# Side-chain recognition between a minibinder and a transporter substrate-binding protein

The target was a transporter substrate-binding domain-containing protein from Alteromonadales, and the starting design was an 88-residue helical minibinder.

Target sequence: MDKNNRFYLALLFWFCSAFAIAGAQEPLRVVTEHLPPYQIVSDNRLVAGTSYLLMKEVLKRAGYPVQIEVLPWARAYQTALAVKNVVIFSMTRSREREALFHWIGELRTLNYTFYSVKGNIDVRMNSIEQALHYTVVAARNSVEADILQQQGFKHGKNLILTAGYLQAWQLLLQGHADITYANELIGDSIHTSLGKEFPSFVKQPYAGMQPVLYVAANKTTDAEIINRLSRALLAVKKDGTFDKILSRQLHIP

Starting design: MIEKIISYLRKLNFKEEEEEILKFLKKLEESGEEGEETLEILLSISKAALEAVENGEVDLKDAKETLKIIFEPAMENPGFLIKQMRYP

Folding the sequences together gives this model.
């Protein structure tokens, strides 16, 4: 092999190495939390849940590995903010978060409604206008409190804020508020956590504004990732697979 | 807990911001259960940011900018931090 062939082979090797490095992108990471029934963890692995199944299908159609990391929410959220090419899902969209992320799309509307004490015939609401006549209780700094304030409930007037979720239900049971706002999975079963054998609360017919869970990625995420996931999610929704997964896999513990 | 947070932030190049952040952390220490909860969250995220830099997941400049995005709104309203870091 003459000197010219050696130079071309060295240049070709250098070019191939540079092209391979330039063509390699940071791998996609997908993060979320344990959030039954939407994401269910067993043996430190995400194994079930409607949002899990939706994201598996989206990743498959987008041509990415179906690999999802489960972390405590604070860690998942911080990772999605800090690390390039991290997608987070089952996240609510708020004013504070709006500018921090690309919002790829909606995964699901949560099933929330208002609850009153069983037998309290004075509470009946079919609209926001009727609801605003009642005193509502919610945990401070919660999704519930945020949604209630957006709908017109006011702290110090018709909104009581508590230190935790259980305290909100205790105040409701004691008659210090007329209603609370909650995920139906919690509200349908919370009486057991209060030491009650039978259901102590009933759902109102007016469900209020529903929280919506999204797929999102920070602003530094590669445009190809955003585009492929957005198209895949849209396709899953348009062909009926989205609704099929939601209807078959929703189990309330 | 404040000393640990400051230790992590020093390793993340927060020297110029340290005085303002320390004043805020001491104010949280005086704010009862919400202040204590906020301090625990700030400890956790500061530690995780440093670990991400040490593991090569993010460079120091980007980790610092991300922590500033979290700290600056928290200094104005700690309740926003609790909401962001505890609830989806």
């Amino acid at each position: 092999m003459d000197k010219n062939n050696r130079f071309y082979l060295a240049l070709l090797f250098w070019f191939c190495s540079a092209f391979a490095i330039a063509g390699a992108q940071e791998p996609l990471r997908v993060v979320t939390e344990h959030l039954p029934p939407y994401q269910i963890v067993s043996d430190n692995r995400l194994v079930a849940g409607t949002s899990y199944l939706l994201m598996k299908e989206v990743l498959k159609r987008a041509g990415y590995p179906v690999q999802i990391e489960v972390l405590p929410w604070a860690r998942a959220y911080q990772t999605a903010l800090a690390v390039k090419n991290v997608v987070i899902f089952s996240m609510t969209r708020s004013r504070e978060r709006e500018a921090l992320f690309h919002w790829i799309g909606e995964l699901r509307t949560l099933n929330y409604t208002f609850y009153s004490v069983k037998g309290n015939i004075d509470v009946r609401m079919n609209s926001i206008e009727q609801a605003l006549h009642y005193t509502v209780v919610a945990a401070r700094n919660s999704v519930e409190a945020d949604i209630l304030q957006q709908q017109g409930f006011k702290h110090g007037k018709n909104l009581i804020l508590t230190a935790g979720y259980l305290q909100a239900w205790q105040l409701l049971l004691q008659g210090h508020a007329d209603i609370t706002y909650a995920n139906e999975l919690i509200g349908d079963s919370i009486h057991t956590s209060l030491g009650k054998e039978f259901p102590s609360f009933v759902k109102q017919p007016y469900a209020g504004m529903q929280p919506v869970l999204y797929v999102a990625a920070n602003k530094t995420t590669d445009a190809e990732i955003i585009n492929r996931l957005s198209r895949a999610l849209l396709a899953v929704k348009k062909d009926g697979t989205f609704d099929k997964i939601l209807s078959r896999q929703l189990h309330i513990p | 807990m404040i000393e640990k947070i400051i230790s992590y932030l020093r390793k993340l190049n927060f020297k110029e911001e340290e005085e303002e952040i320390l004043k805020f952390l001491k104010k949280l220490e005086e704010s009862g259960e919400e202040g204590e909860e906020t301090l625990e969250i700030l400890l956790s995220i500061s530690k995780a940011a440093l670990e991400a830099v040490e593991n090569g997941e993010v460079d120091l400049k980007d980790a610092k900018e991300t922590l500033k995005i979290i700290f600056e709104p928290a200094m104005e309203n700690p309740g926003f931090l609790i909401k962001q870091m505890r609830y989806p």

The binder engaged the target largely through its C-terminal end. Its Gln84, Tyr87 and Pro88 made backbone hydrogen bonds around target Trp73, Thr92 and Arg97, and its Met85 rested on target Ala74 and Tyr77. Binder Thr66, Ile69 and Ile70, in the fourth helix, covered a nonpolar patch formed by target Leu81, Ala82 and Leu100. Salt bridges joined binder Lys83 to target Glu96 and Asp146, and binder Glu57 to target Arg29.

All structures were computer models, and every effect on binding was predicted from them rather than measured. Each trial was built on and compared with the baseline, the best design up to that point.

## Trial 1: T66N and Q84D

The substitutions T66N and Q84D were together predicted to be deleterious, and neither was kept. Binder Thr66 had lain against target Leu81 and Ala82, while binder Gln84 had packed against and hydrogen-bonded to target Tyr77 and Arg97. The variant could not be placed reliably, so its contacts were unknown, and the loss could not be assigned to either the more polar asparagine or the shorter, charged aspartate.

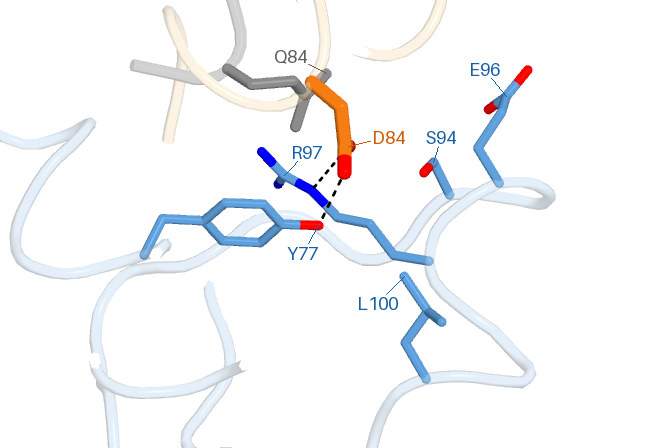
Q84D beside target Tyr77, Glu96 and Arg97, with the old side chain in gray, the new one in orange and target residues in blue. Throughout, dashed lines are the polar contacts of just the one model drawn; a bond that most other predictions lack is treated as absent in the text.

## Trial 2: E57Q and Q84M

With E57Q and Q84M, predicted affinity was probably lower, and the baseline stood. Glutamine removed the charge that binder Glu57 had paired with target Arg29. Methionine lacked the amide through which binder Gln84 had bonded to target Tyr77 and Arg97. Either loss might have mattered, but the modelled complex was too uncertain to show which.

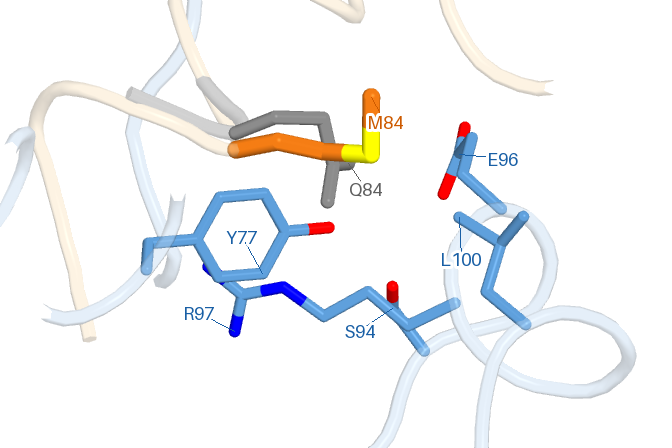
Q84M among target Tyr77, Glu96, Arg97 and Leu100.

## Trial 3: I70V and M85P

Combining I70V with M85P was expected to hurt, and the pair was dropped. Binder Ile70 had touched target Leu81, and binder Met85 had covered target Ala74 and Tyr77. No dependable binding arrangement emerged. Proline lacks a backbone NH and may have distorted the binder's fifth helix, although its effect was not separated from that of the smaller valine.

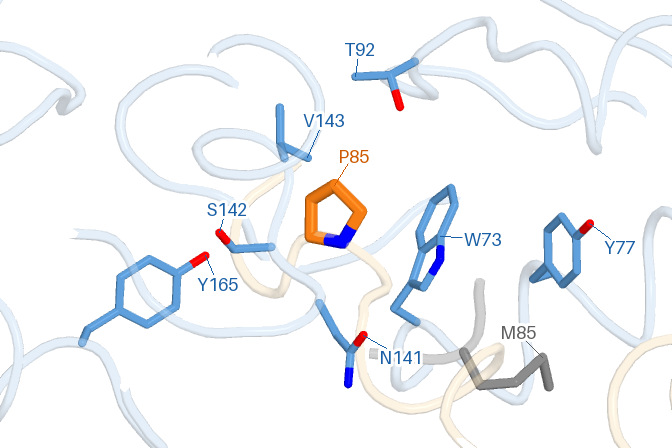
M85P, with the variant overlaid on the earlier design's pose, near target Trp73, Tyr77 and Thr92.

## Trial 4: E34L and M85H

The variant carrying E34L and M85H was expected to be a weaker binder and was set aside. Binder Glu34 had only grazed target Arg140 and Asn141, whereas binder Met85 had sat directly on target Ala74 and Tyr77. A rigid imidazole might have fitted there less easily than a flexible methionine, but the paired substitutions and an uncertain placement left the cause open.

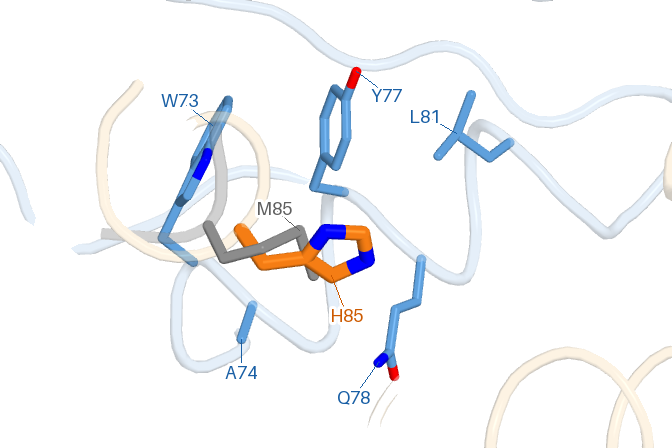
M85H near target Trp73, Ala74, Tyr77 and Gln78.

## Trial 5: T38I

T38I was predicted to be neutral and was not retained. Neither threonine nor isoleucine at this position in the binder's third helix made lasting contact with the target, so the added nonpolar surface presumably had no partner across the interface.

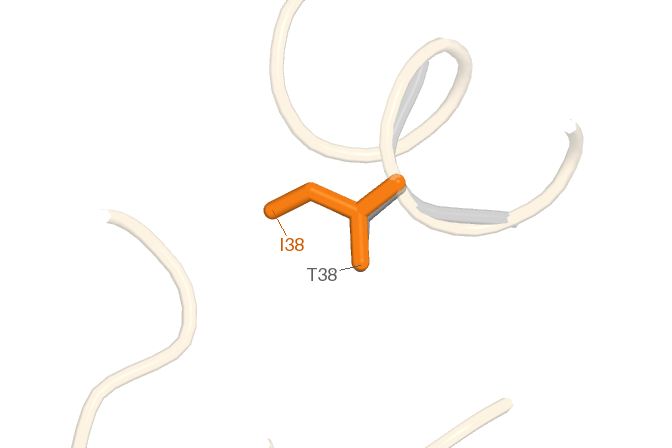
T38I, with the old binder overlaid on the new pose and no target residue close enough to be drawn.

## Trial 6: K83S

K83S was predicted to diminish binding, so lysine stayed. Binder Lys83 had formed salt bridges with target Glu96 and Asp146 and had also packed against the latter. Serine offered neither the reach nor the charge for this. The variant's position on the target was unresolved, but lost charge complementarity was a plausible explanation.

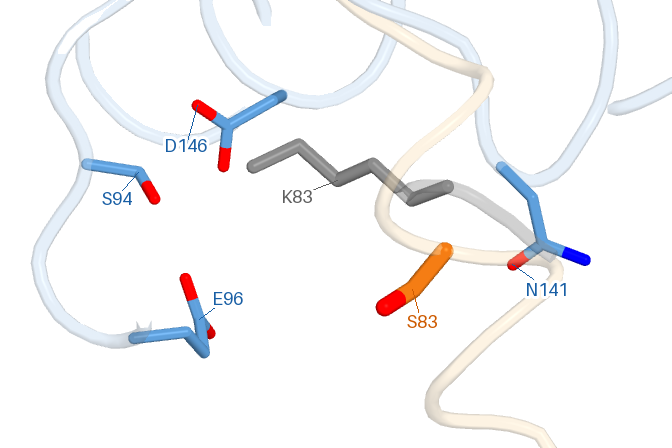
K83S, with the variant overlaid on the earlier design's pose, beside target Glu96 and Asp146.

## Trial 7: Q84M

On its own, Q84M left predicted affinity about the same and was not adopted. Methionine could not reproduce the side-chain hydrogen bonds from binder Gln84 to target Tyr77 and Arg97, which suggested that they were replaceable. No trustworthy structure showed what, if anything, compensated. The comparison pointed tentatively to E57Q as the liability in trial 2.

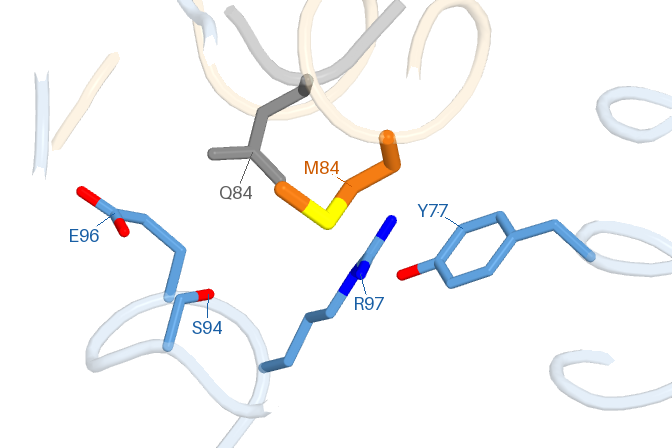
Q84M with target Tyr77, Ser94, Glu96 and Arg97.

## Trial 8: M85N

M85N was expected neither to help nor to hurt, and methionine remained. Binder Asn85 kept the contact with target Ala74 but traded packing on target Tyr77 for a hydrogen bond to target Gln78. Binder Ile41 and Ser44 also reached that glutamine, and binder Ile45 met target Ala82. Meanwhile, binder Thr66 and Ile69 drew away from target Leu81 and Leu100, respectively. The gains and losses apparently balanced.

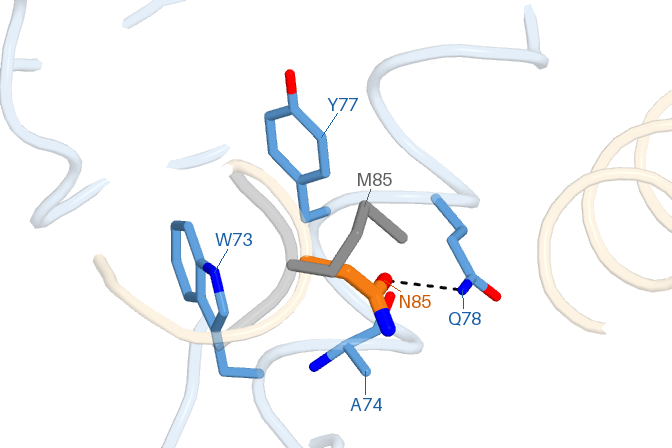
M85N beside target Ala74, Tyr77 and Gln78.

## Trial 9: V58Q

V58Q was predicted to boost binding greatly, and the variant became the baseline. Binder Val58, in the loop between the third and fourth helices, had scarcely reached target Ala82. Glutamine hydrogen-bonded to the backbone of target Ala82 and Lys84 and lay against target Val83 and Lys84. Backbone groups are often exposed where a helix gives way to a loop, as it did here on the target, and a long side chain ending in an amide was probably well suited to reach them.

Nearby, binder Ala52 gained contact with target Val83, and binder Asp62 formed a salt bridge with target Lys84. These gains seemed to outweigh the loss of the bridge from binder Lys83 to target Glu96, and of packing by binder Thr66 on target Leu81 and binder Tyr87 on target Tyr165.

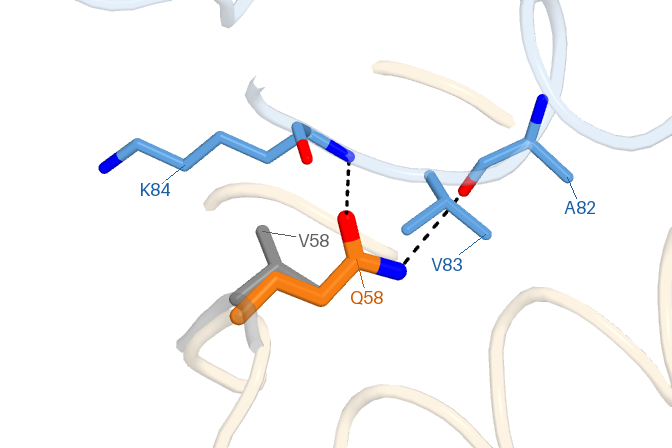
V58Q, with the old binder overlaid on the new pose, beside target Ala82, Val83 and Lys84.

## Trial 10: Q58T and I70V

Predicted affinity was far lower with Q58T and I70V, and both were discarded. Binder Thr58 still touched target Lys84 but lost the glutamine's hydrogen bonds to the target backbone and its contact with target Val83. Binder Val70 preserved the packing against target Leu81, and binder Phe80 picked up target Leu100. The contacts suggested that threonine, though polar, was too short, but it was not tested alone.

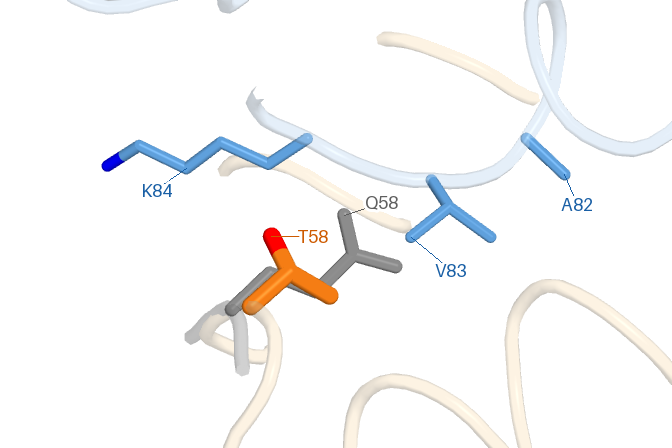
Q58T next to target Ala82, Val83 and Lys84.

## Trial 11: I69L and Q84D

The pair I69L and Q84D was predicted to be neutral, leaving the baseline unchanged. Binder Leu69 kept contact with target Lys219 but lost target Leu100. Binder Asp84 retained the backbone hydrogen bonds to target Trp73 and Arg97, bonded to target Tyr77 and formed a salt bridge with the arginine. An acid could thus be accommodated here. That cast some suspicion on T66N in trial 1, although the baseline had since changed.

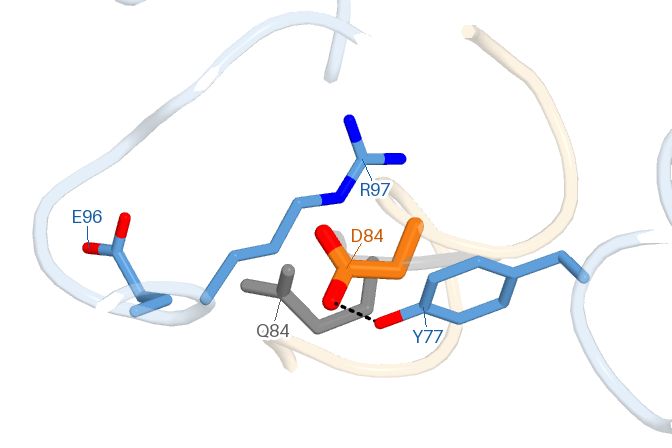
Q84D with target Tyr77, Glu96 and Arg97.

## Trial 12: E57D and I70V

E57D with I70V was expected to give an about equally strong binder, and neither was carried forward. In this baseline, binder Glu57 only brushed target Arg29, Val83 and Lys84, so shortening it probably cost little. Binder Val70 again held on to target Leu81. Its tolerance here strengthened the inference that Q58T had caused the large predicted loss in trial 10.

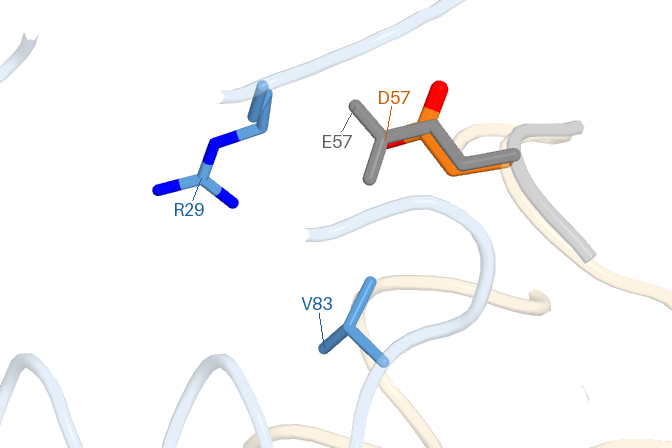
E57D near target Arg29 and Val83.

## Trial 13: A49F and T66I

Together, A49F and T66I were predicted to be beneficial, and both entered the baseline. Binder Ala49 had hardly met target Ala82, whereas phenylalanine extended from the third helix onto target Leu81 and Ala82, a nonpolar surface suited to its ring. Binder Thr66 had packed against target Ala82 and hydrogen-bonded to target Thr220; isoleucine simply rested on Thr220.

The neighbouring contacts also shifted. Binder Gln58 left target Val83 and Lys84 and gained a hydrogen bond to target Thr220, binder Glu57 bonded to target Lys84 backbone to backbone, and binder Ile70 reached target Leu100. Fuller burial of the nonpolar patch was a reasonable explanation, but neither substitution could be credited separately.

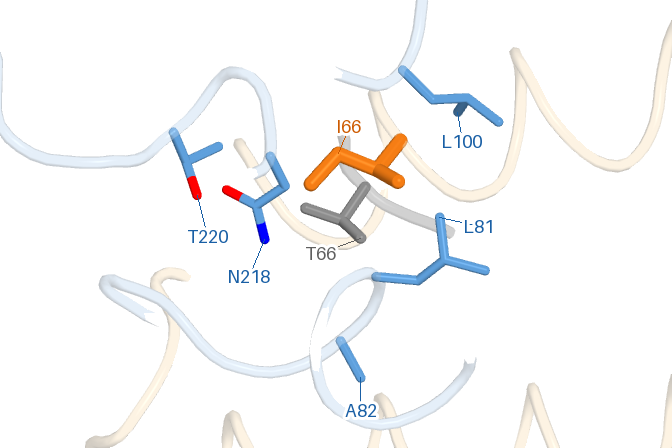
T66I among target Leu81, Ala82, Leu100 and Thr220.

## Trial 14: E57Q and I66D

After E57Q and I66D, predicted affinity was essentially unchanged, and the baseline was retained. Like the glutamate, binder Gln57 packed against target Val83 and made a backbone hydrogen bond to target Lys84, neither of which required a charge. Binder Asp66 touched target Leu100 instead of Thr220. Isoleucine therefore seemed dispensable, hinting that binder Phe49 had mattered more in trial 13.

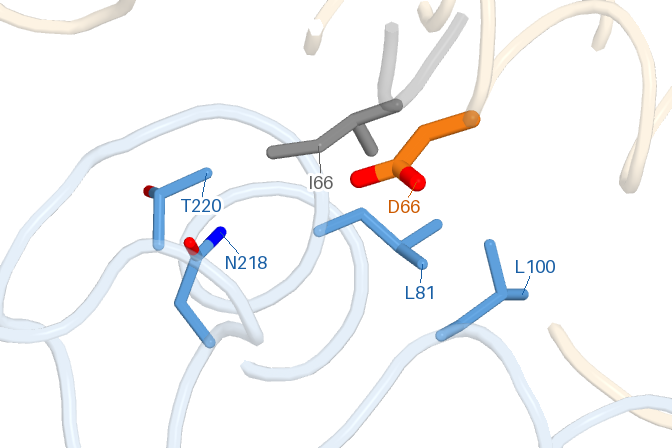
I66D among target Leu81, Leu100, Asn218 and Thr220.

## The resulting design

The best design came from trial 13 and carried A49F, V58Q and T66I. It was expected to be a far stronger binder than the starting design, and its interface was modelled with confidence.

Final design: MIEKIISYLRKLNFKEEEEEILKFLKKLEESGEEGEETLEILLSISKAFLEAVENGEQDLKDAKEILKIIFEPAMENPGFLIKQMRYP

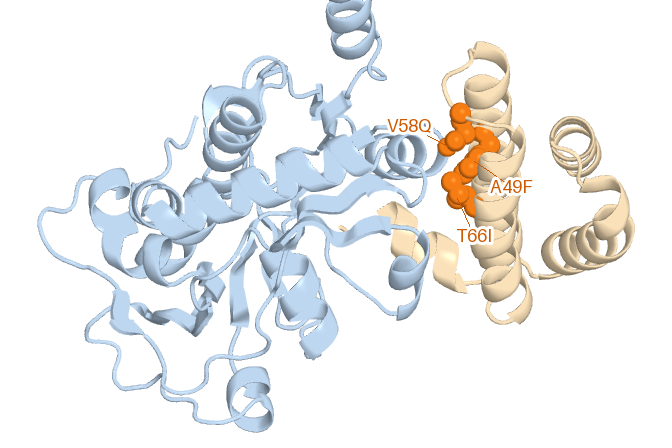
The whole final complex, with the target in pale blue, the binder in pale orange and the side chains introduced by A49F, V58Q and T66I as orange spheres.

## What the target wanted from a binder

The predictions most clearly favored a long, hydrogen-bonding side chain at binder position 58, where glutamine reached the backbone of target Ala82 and, in the final design, target Thr220. They also favored nonpolar cover over target Leu81, Ala82 and Leu100, supplied by binder Phe49, Ile69 and Ile70, although phenylalanine was introduced only alongside T66I.

Binder Gln84, Tyr87 and Pro88 held the other end of the interface, largely through backbone hydrogen bonds around target Trp73, Thr92 and Arg97. This may explain why binder position 84 accepted methionine or aspartate in some settings. Binder position 85 took methionine or asparagine, and positions 57, 66, 69 and 70 allowed some variation once Gln58 was present.

The predictions disfavored short, branched residues at binder position 58 and, on the evidence of paired substitutions only, proline or histidine at 85 and asparagine at 66. They also favored lysine over serine at binder position 83, which faced target Glu96 and Asp146 at the start, although its salt bridges were not among the final contacts.